Substitutions in a nanobody against a bacterial stress-response A/B barrel domain-containing protein

The target was a stress-response A/B barrel domain-containing protein from bacteria.

Target sequence: MFVHVVNFWLKKDLSEADRQKFVEGVKTLGNIESIKTFSVGPPAATDRPVIDRSYDFCELTVFDDAAGHDEYQVHPLHLKFIDDCKHLWEKVLIYDSESI

Starting nanobody (VHH), numbered sequentially along the chain: EVQLVESGGRLVRTGGSLRLSCAASGRTSDIFVVGWFRQAPGKEREVVAAINPASGTTWHADFVKGRFTISRDNAKNTVYLQMNSLKPEDTAVYYCAAFADDEGYQILAYWGQGTQVTVSS

All structures and binding outcomes here were predicted by computation rather than measured.

1. The T58I substitution was predicted to spare affinity for the target. Thr58, in the binder's CDR2, only grazed the target's Val74, and isoleucine did the same. With so little contact either way, trading a hydroxyl for more hydrocarbon probably had nothing to act on. The starting nanobody remained the best design so far.

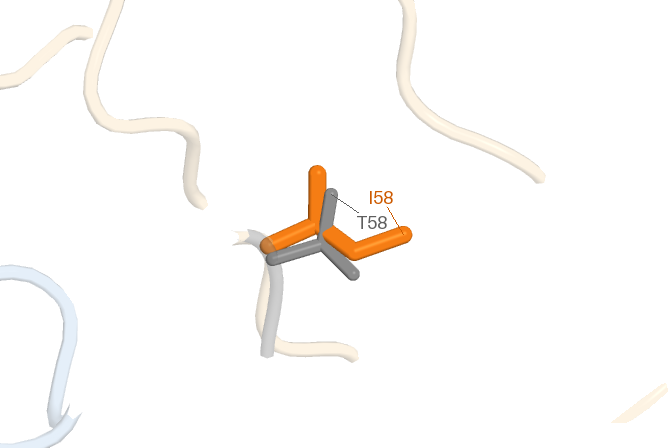
T58I with no target residue near enough to draw, in the close-up colours of gray for the old side chain, orange for the new one and blue for any target residues. Throughout, dashed lines are the polar contacts of just the one model drawn; a bond that most other predictions lack is treated as absent in the text.

2. With N52V, the modelled association of the binder with the target seemed to improve. Asn52 in CDR2 had formed a hydrogen bond with Asp70, in a helical part of the target. Valine gave up that bond and rested against the target's Asp70 and Val74, while the binder's Val33 lost its contact with Val74. A compact nonpolar side chain plausibly suited the spot beside Val74, especially as the binder's Ser55 and Thr57 still offered Asp70 hydrogen bonds. N52V was carried forward.

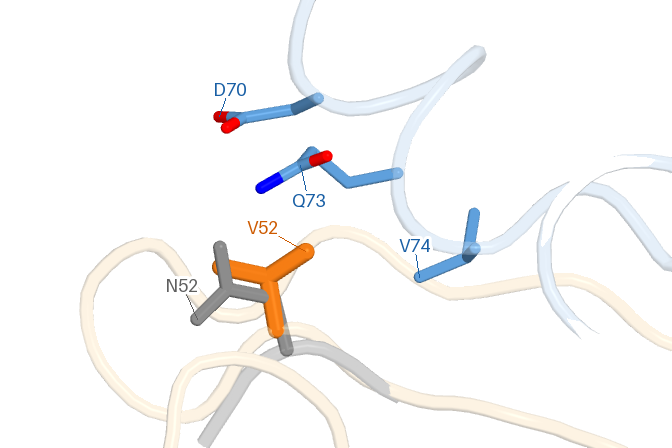
N52V with the target's Asp70, Gln73 and Val74.

3. With Y105Q in place, predicted binding stayed level. Tyr105 in CDR3 lay along a target strand, touching Lys91 and Leu93 and making a main-chain hydrogen bond with the backbone of Val92. Glutamine kept that bond and the Lys91 contact but no longer reached Leu93. This suggested that the ring's contact with Leu93 was dispensable while the backbone pairing held. Tyr105 was retained.

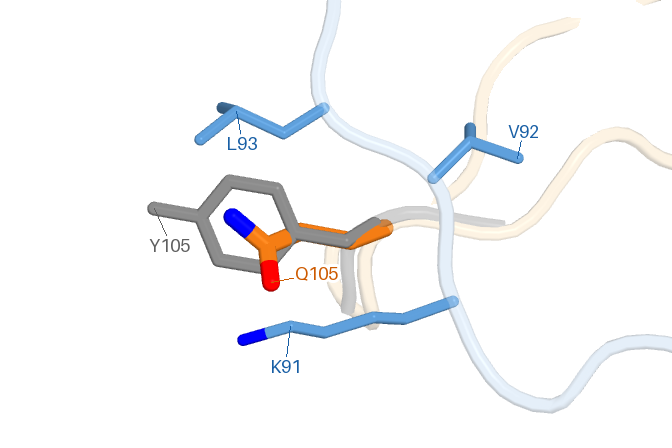
Y105Q with the target's Lys91, Val92 and Leu93.

4. The S55K substitution compromised predicted affinity for the target. Ser55 in CDR2 had been hydrogen-bonded to the target's Asp70. Lysine lay against the same aspartate and formed a salt bridge with it, but the binder's Val52 lost its own contact with Asp70. The charge pair may not have repaid the cost of ordering and desolvating a long, flexible side chain where a short hydroxyl already fitted. Ser55 stayed.

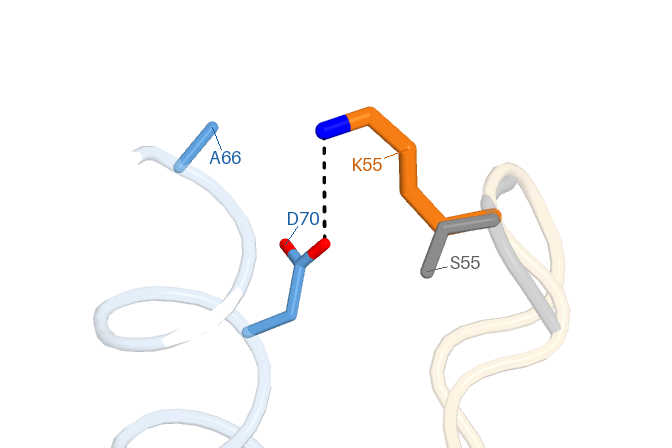
S55K with the target's Ala66 and Asp70.

5. With P53V, the computed association seemed to hold. Neither proline nor valine at this CDR2 position made a lasting contact with the target. The binder's Val33 regained its contact with the target's Val74, to no evident benefit. The loop apparently did not depend on the rigidity of proline here, and the best design so far still carried only N52V.

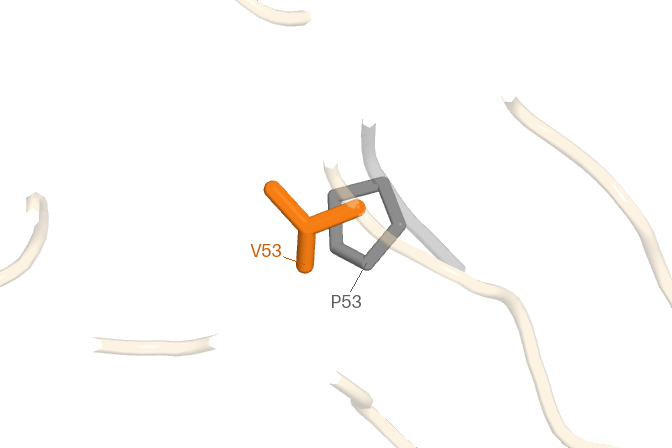
P53V, with no target residue close enough to be shown.

6. With G104P in place, binding was expected to stay level. Gly104 in CDR3 had just brushed the target's Glu90, and proline had no consistent target contact. Further along the loop, the binder's Gln106 stopped packing against the target's Glu90, and its Ile107 against the target's Trp89. Proline restricts the backbone far more than glycine, so the loop may have adjusted a little at no net cost. The substitution was not kept.

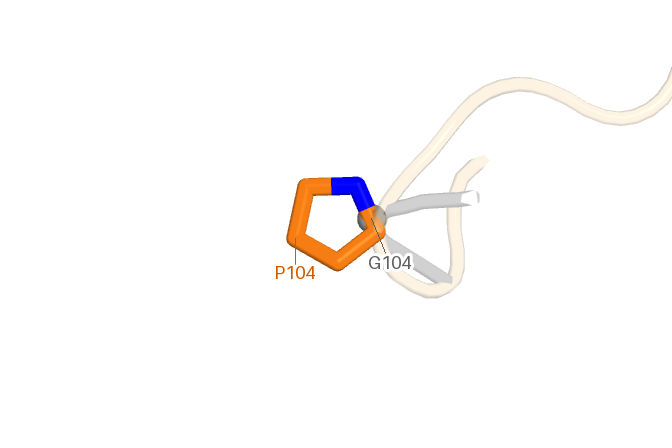
G104P, with no target residue within drawing distance.

7. The V52W substitution was predicted to compromise affinity severely. The binder's Val52 had sat against the target's Asp70 and Val74. Tryptophan still touched Asp70 and reached the target's His69 and Gln73, but it lost Val74. The likeliest reading was that the indole was too bulky to settle where valine had, and that its new contacts were a poor exchange for a close fit. Val52 was retained.

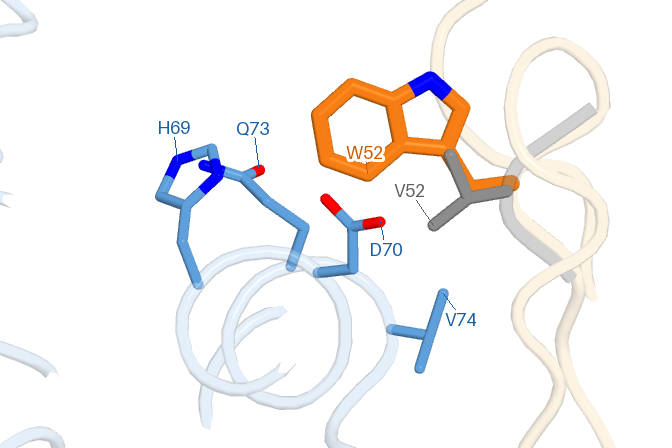
V52W with the target's His69, Asp70, Gln73 and Val74.

8. With Q106Y, the modelled association seemed to deteriorate. Gln106 in CDR3 leaned on the target's Glu90 and hydrogen-bonded to its backbone. Tyrosine preserved both interactions, and the binder's Val33 picked up the target's Val74 again, so the contacts did not account for the decline. Gln106 stayed.

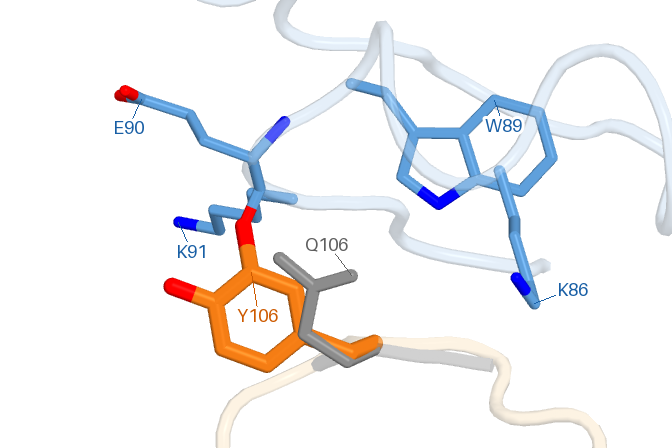
Q106Y with the target's Lys86, Trp89, Glu90 and Lys91.

9. With L108E in place, predicted binding rose. Leu108 in CDR3 had made no persistent contact with the target, whereas glutamate formed a salt bridge with the target's Lys86. The contact between the binder's Val33 and the target's Val74 also returned, but it had done so in trials 5 and 8 without any gain. The benefit therefore probably came from turning an idle hydrophobic side chain into a partner for a nearby positive charge. The best design so far became N52V+L108E.

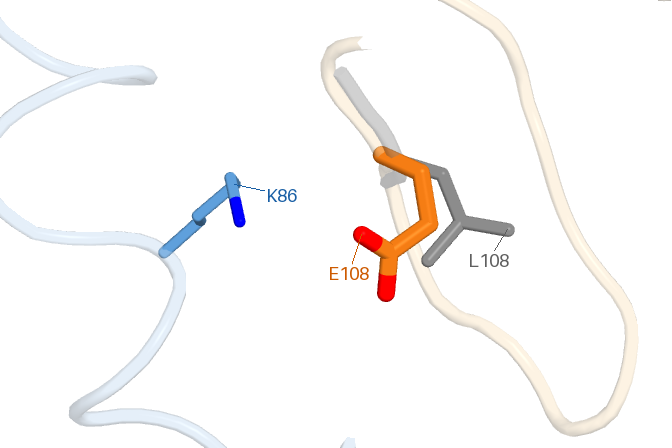
L108E with the target's Lys86.

10. The Y105F substitution spared computed affinity for the target. Like tyrosine, phenylalanine lay against the target's Lys91 and Leu93 and kept the backbone hydrogen bond with Val92, although the binder's Gln106 lost its packing against the target's Glu90. The hydroxyl appeared unnecessary. Together with Y105Q, this pointed to a position with some freedom in its side chain, perhaps because the main chain did the anchoring. Tyr105 was left in place.

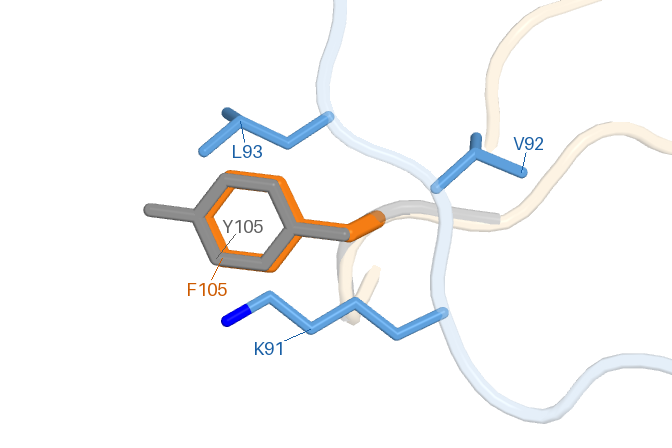
Y105F with the target's Lys91, Val92 and Leu93.

11. With F32S, the predicted association seemed to deteriorate sharply. Phe32 in CDR1 had pressed against Ile82 on a target helix. Serine did not reach Ile82 and only skimmed the target's Gln73. An aromatic ring can shield an aliphatic side chain from water in a way that a small polar group cannot, and losing that cover was the probable cause. Phe32 was retained.

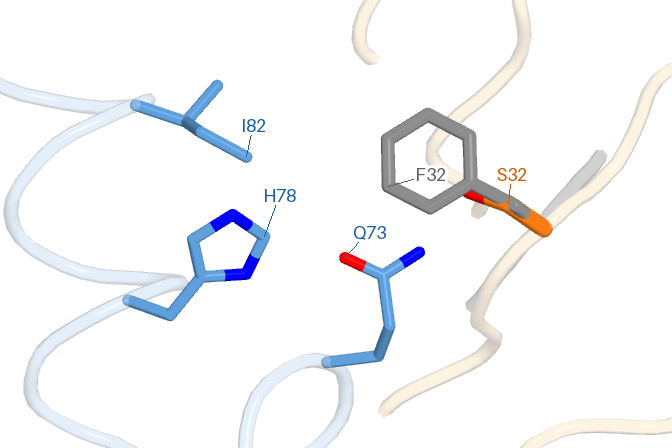
F32S with the target's Gln73, His78 and Ile82.

12. With W59M in place, modelled binding stayed level. Trp59 in CDR2 covered the target's Val74 and Pro76, and methionine reached both as well. This nonpolar patch seemed to accept a flexible hydrophobic chain about as readily as an aromatic ring. The best design so far was unchanged.

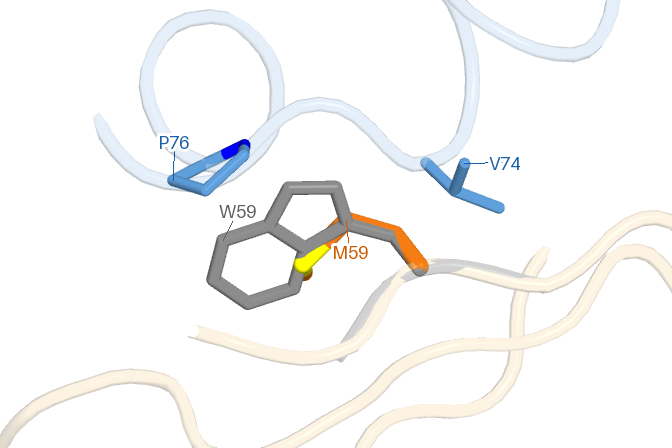
W59M with the target's Val74 and Pro76.

13. The V52N substitution, a return to the starting residue, compromised predicted affinity. Asparagine touched the target's Asp70 and restored the hydrogen bond to it, but gave up valine's contact with Val74. The binder's Gln106 also gained hydrogen bonding to the target's Trp89, including its backbone, which evidently did not compensate. The result agreed with trial 2, now with Glu108 present, and supported the idea that snug nonpolar packing was worth more here than a polar bond. Val52 stayed.

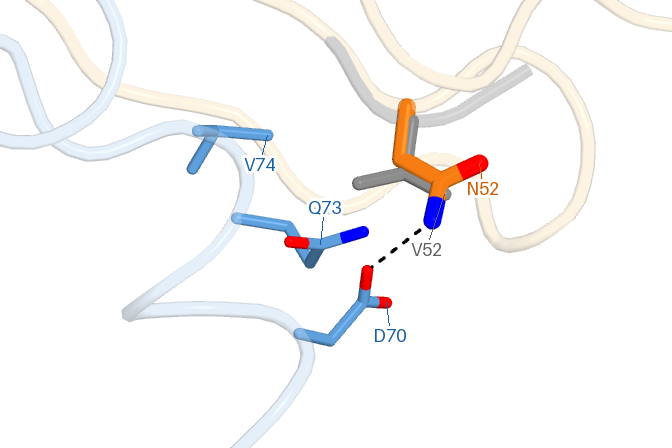
V52N with the target's Asp70, Gln73 and Val74.

14. With Q106H, the computed association seemed to hold. Histidine reproduced both glutamine's packing against the target's Glu90 and its hydrogen bond to that residue's backbone. Tyrosine had made the same contacts and fared worse, so its larger size may have mattered, though the contacts alone could not show this. Gln106 was kept.

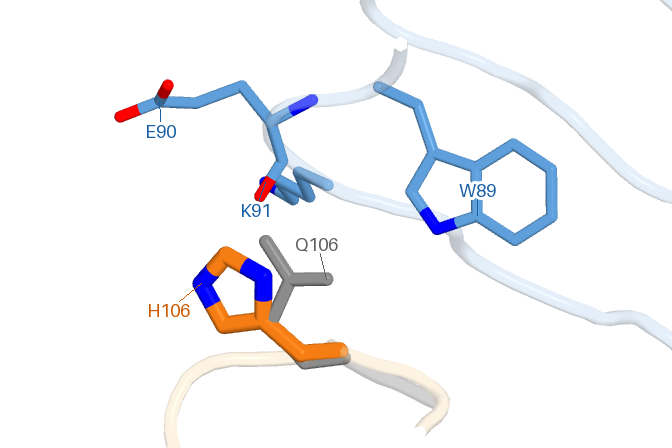
Q106H with the target's Trp89, Glu90 and Lys91.

15. With A109V in place, binding was predicted to rise. Ala109 in CDR3 rested against the target's Lys86, and valine did so too, without acquiring a new partner. The contacts thus gave no direct explanation, but the branched side chain may have covered the hydrocarbon stem of the lysine more fully than a methyl group could. The best design so far became N52V+L108E+A109V.

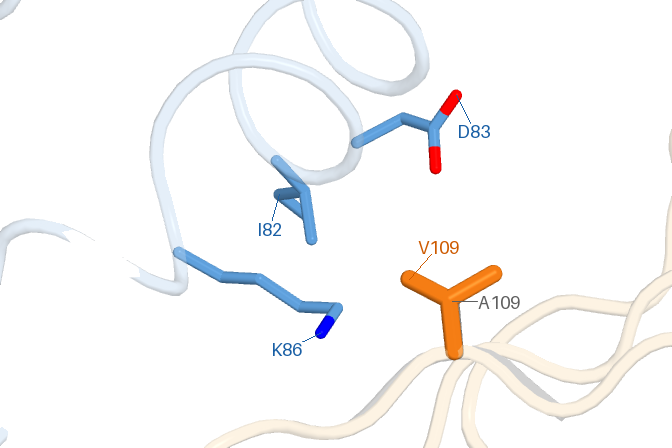
A109V with the target's Ile82, Asp83 and Lys86.

16. The V109I substitution was expected to spare affinity for the target. Isoleucine kept the contact with the target's Lys86 and extended to its Ile82 and Asp83. Elsewhere, the binder's Gln106 gained a hydrogen bond to the target's Trp89, while the binder's Ile107 and Val33 came away from Trp89 and Val74, respectively. These gains and losses may have roughly cancelled. Val109 was retained.

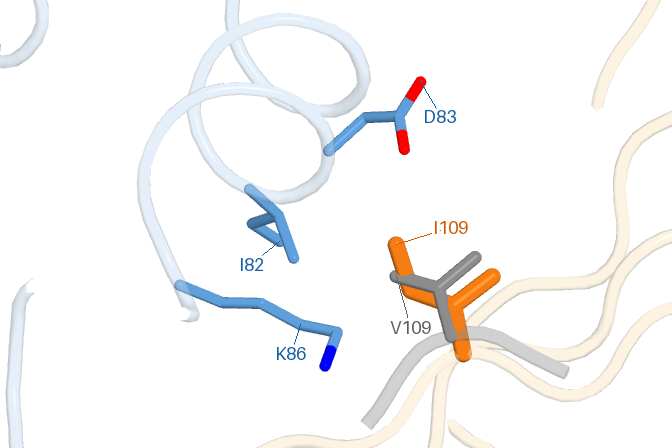
V109I with the target's Ile82, Asp83 and Lys86.

17. With F99L, the modelled association seemed to deteriorate. Phe99 in CDR3 had spanned the target's Leu79 and Ile82, whereas leucine reached only Ile82. The binder's Phe32 also shifted from the target's Ile82 to Gln73, and the binder's Val33 and Val47 lost touch with the target's Leu79 and Pro76, respectively. Leucine was hydrophobic too, so the broader ring probably mattered both for its own reach and for keeping neighbouring side chains seated. Phe99 stayed.

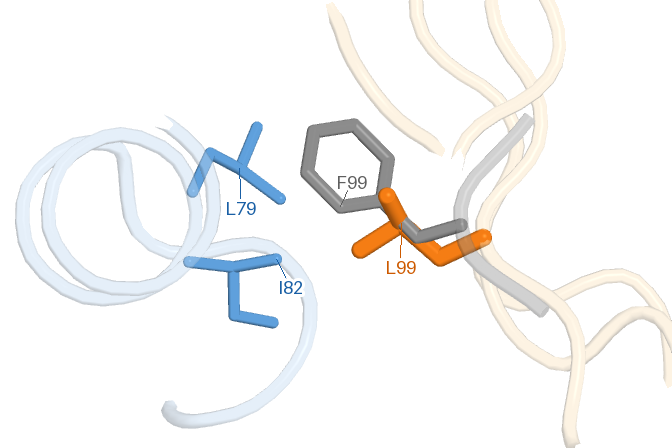
F99L with the target's Leu79 and Ile82.

The best design overall was N52V+L108E+A109V. It was predicted to bind far better than the starting nanobody, and its interface was modelled with confidence.

Final sequence: EVQLVESGGRLVRTGGSLRLSCAASGRTSDIFVVGWFRQAPGKEREVVAAIVPASGTTWHADFVKGRFTISRDNAKNTVYLQMNSLKPEDTAVYYCAAFADDEGYQIEVYWGQGTQVTVSS

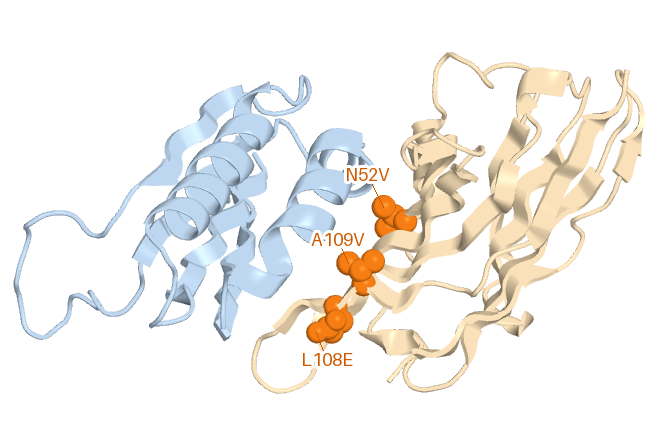
The whole final complex, with the target in pale blue, the binder in pale orange and the side chains of N52V+L108E+A109V as orange spheres.

The predictions favored a binder that covered the nonpolar side chains of the target's helices with well-matched hydrophobic residues. The binder's Phe32 and Phe99, over the target's Ile82 and Leu79, appeared to carry much of the interface, and both did better than the smaller replacements tried. Binder position 52 did best with a compact valine beside the target's Val74, while position 59 accepted either tryptophan or methionine. Near the target's Asp70, the short hydrogen-bonding Ser55 of the binder was preferred to lysine.

Around the target's Lys86, the predictions favored glutamate at binder position 108 for a salt bridge, and valine or isoleucine at 109 for packing. Along the target strand from Glu90 to Leu93, hydrogen bonds to the backbone persisted through side-chain changes. There, binder position 105 accepted tyrosine, phenylalanine or glutamine, and 106 accepted glutamine or histidine. The salt bridge from the binder's framework Arg45 to the target's Asp83 was present in both the starting and final designs, but its contribution was not tested.

The binder substitutions to avoid, by these predictions, were above all serine at 32 and tryptophan at 52, followed by asparagine at 52, lysine at 55, leucine at 99 and tyrosine at 106. An added hydrogen bond or salt bridge was not favored when it came at the expense of packing that already fitted.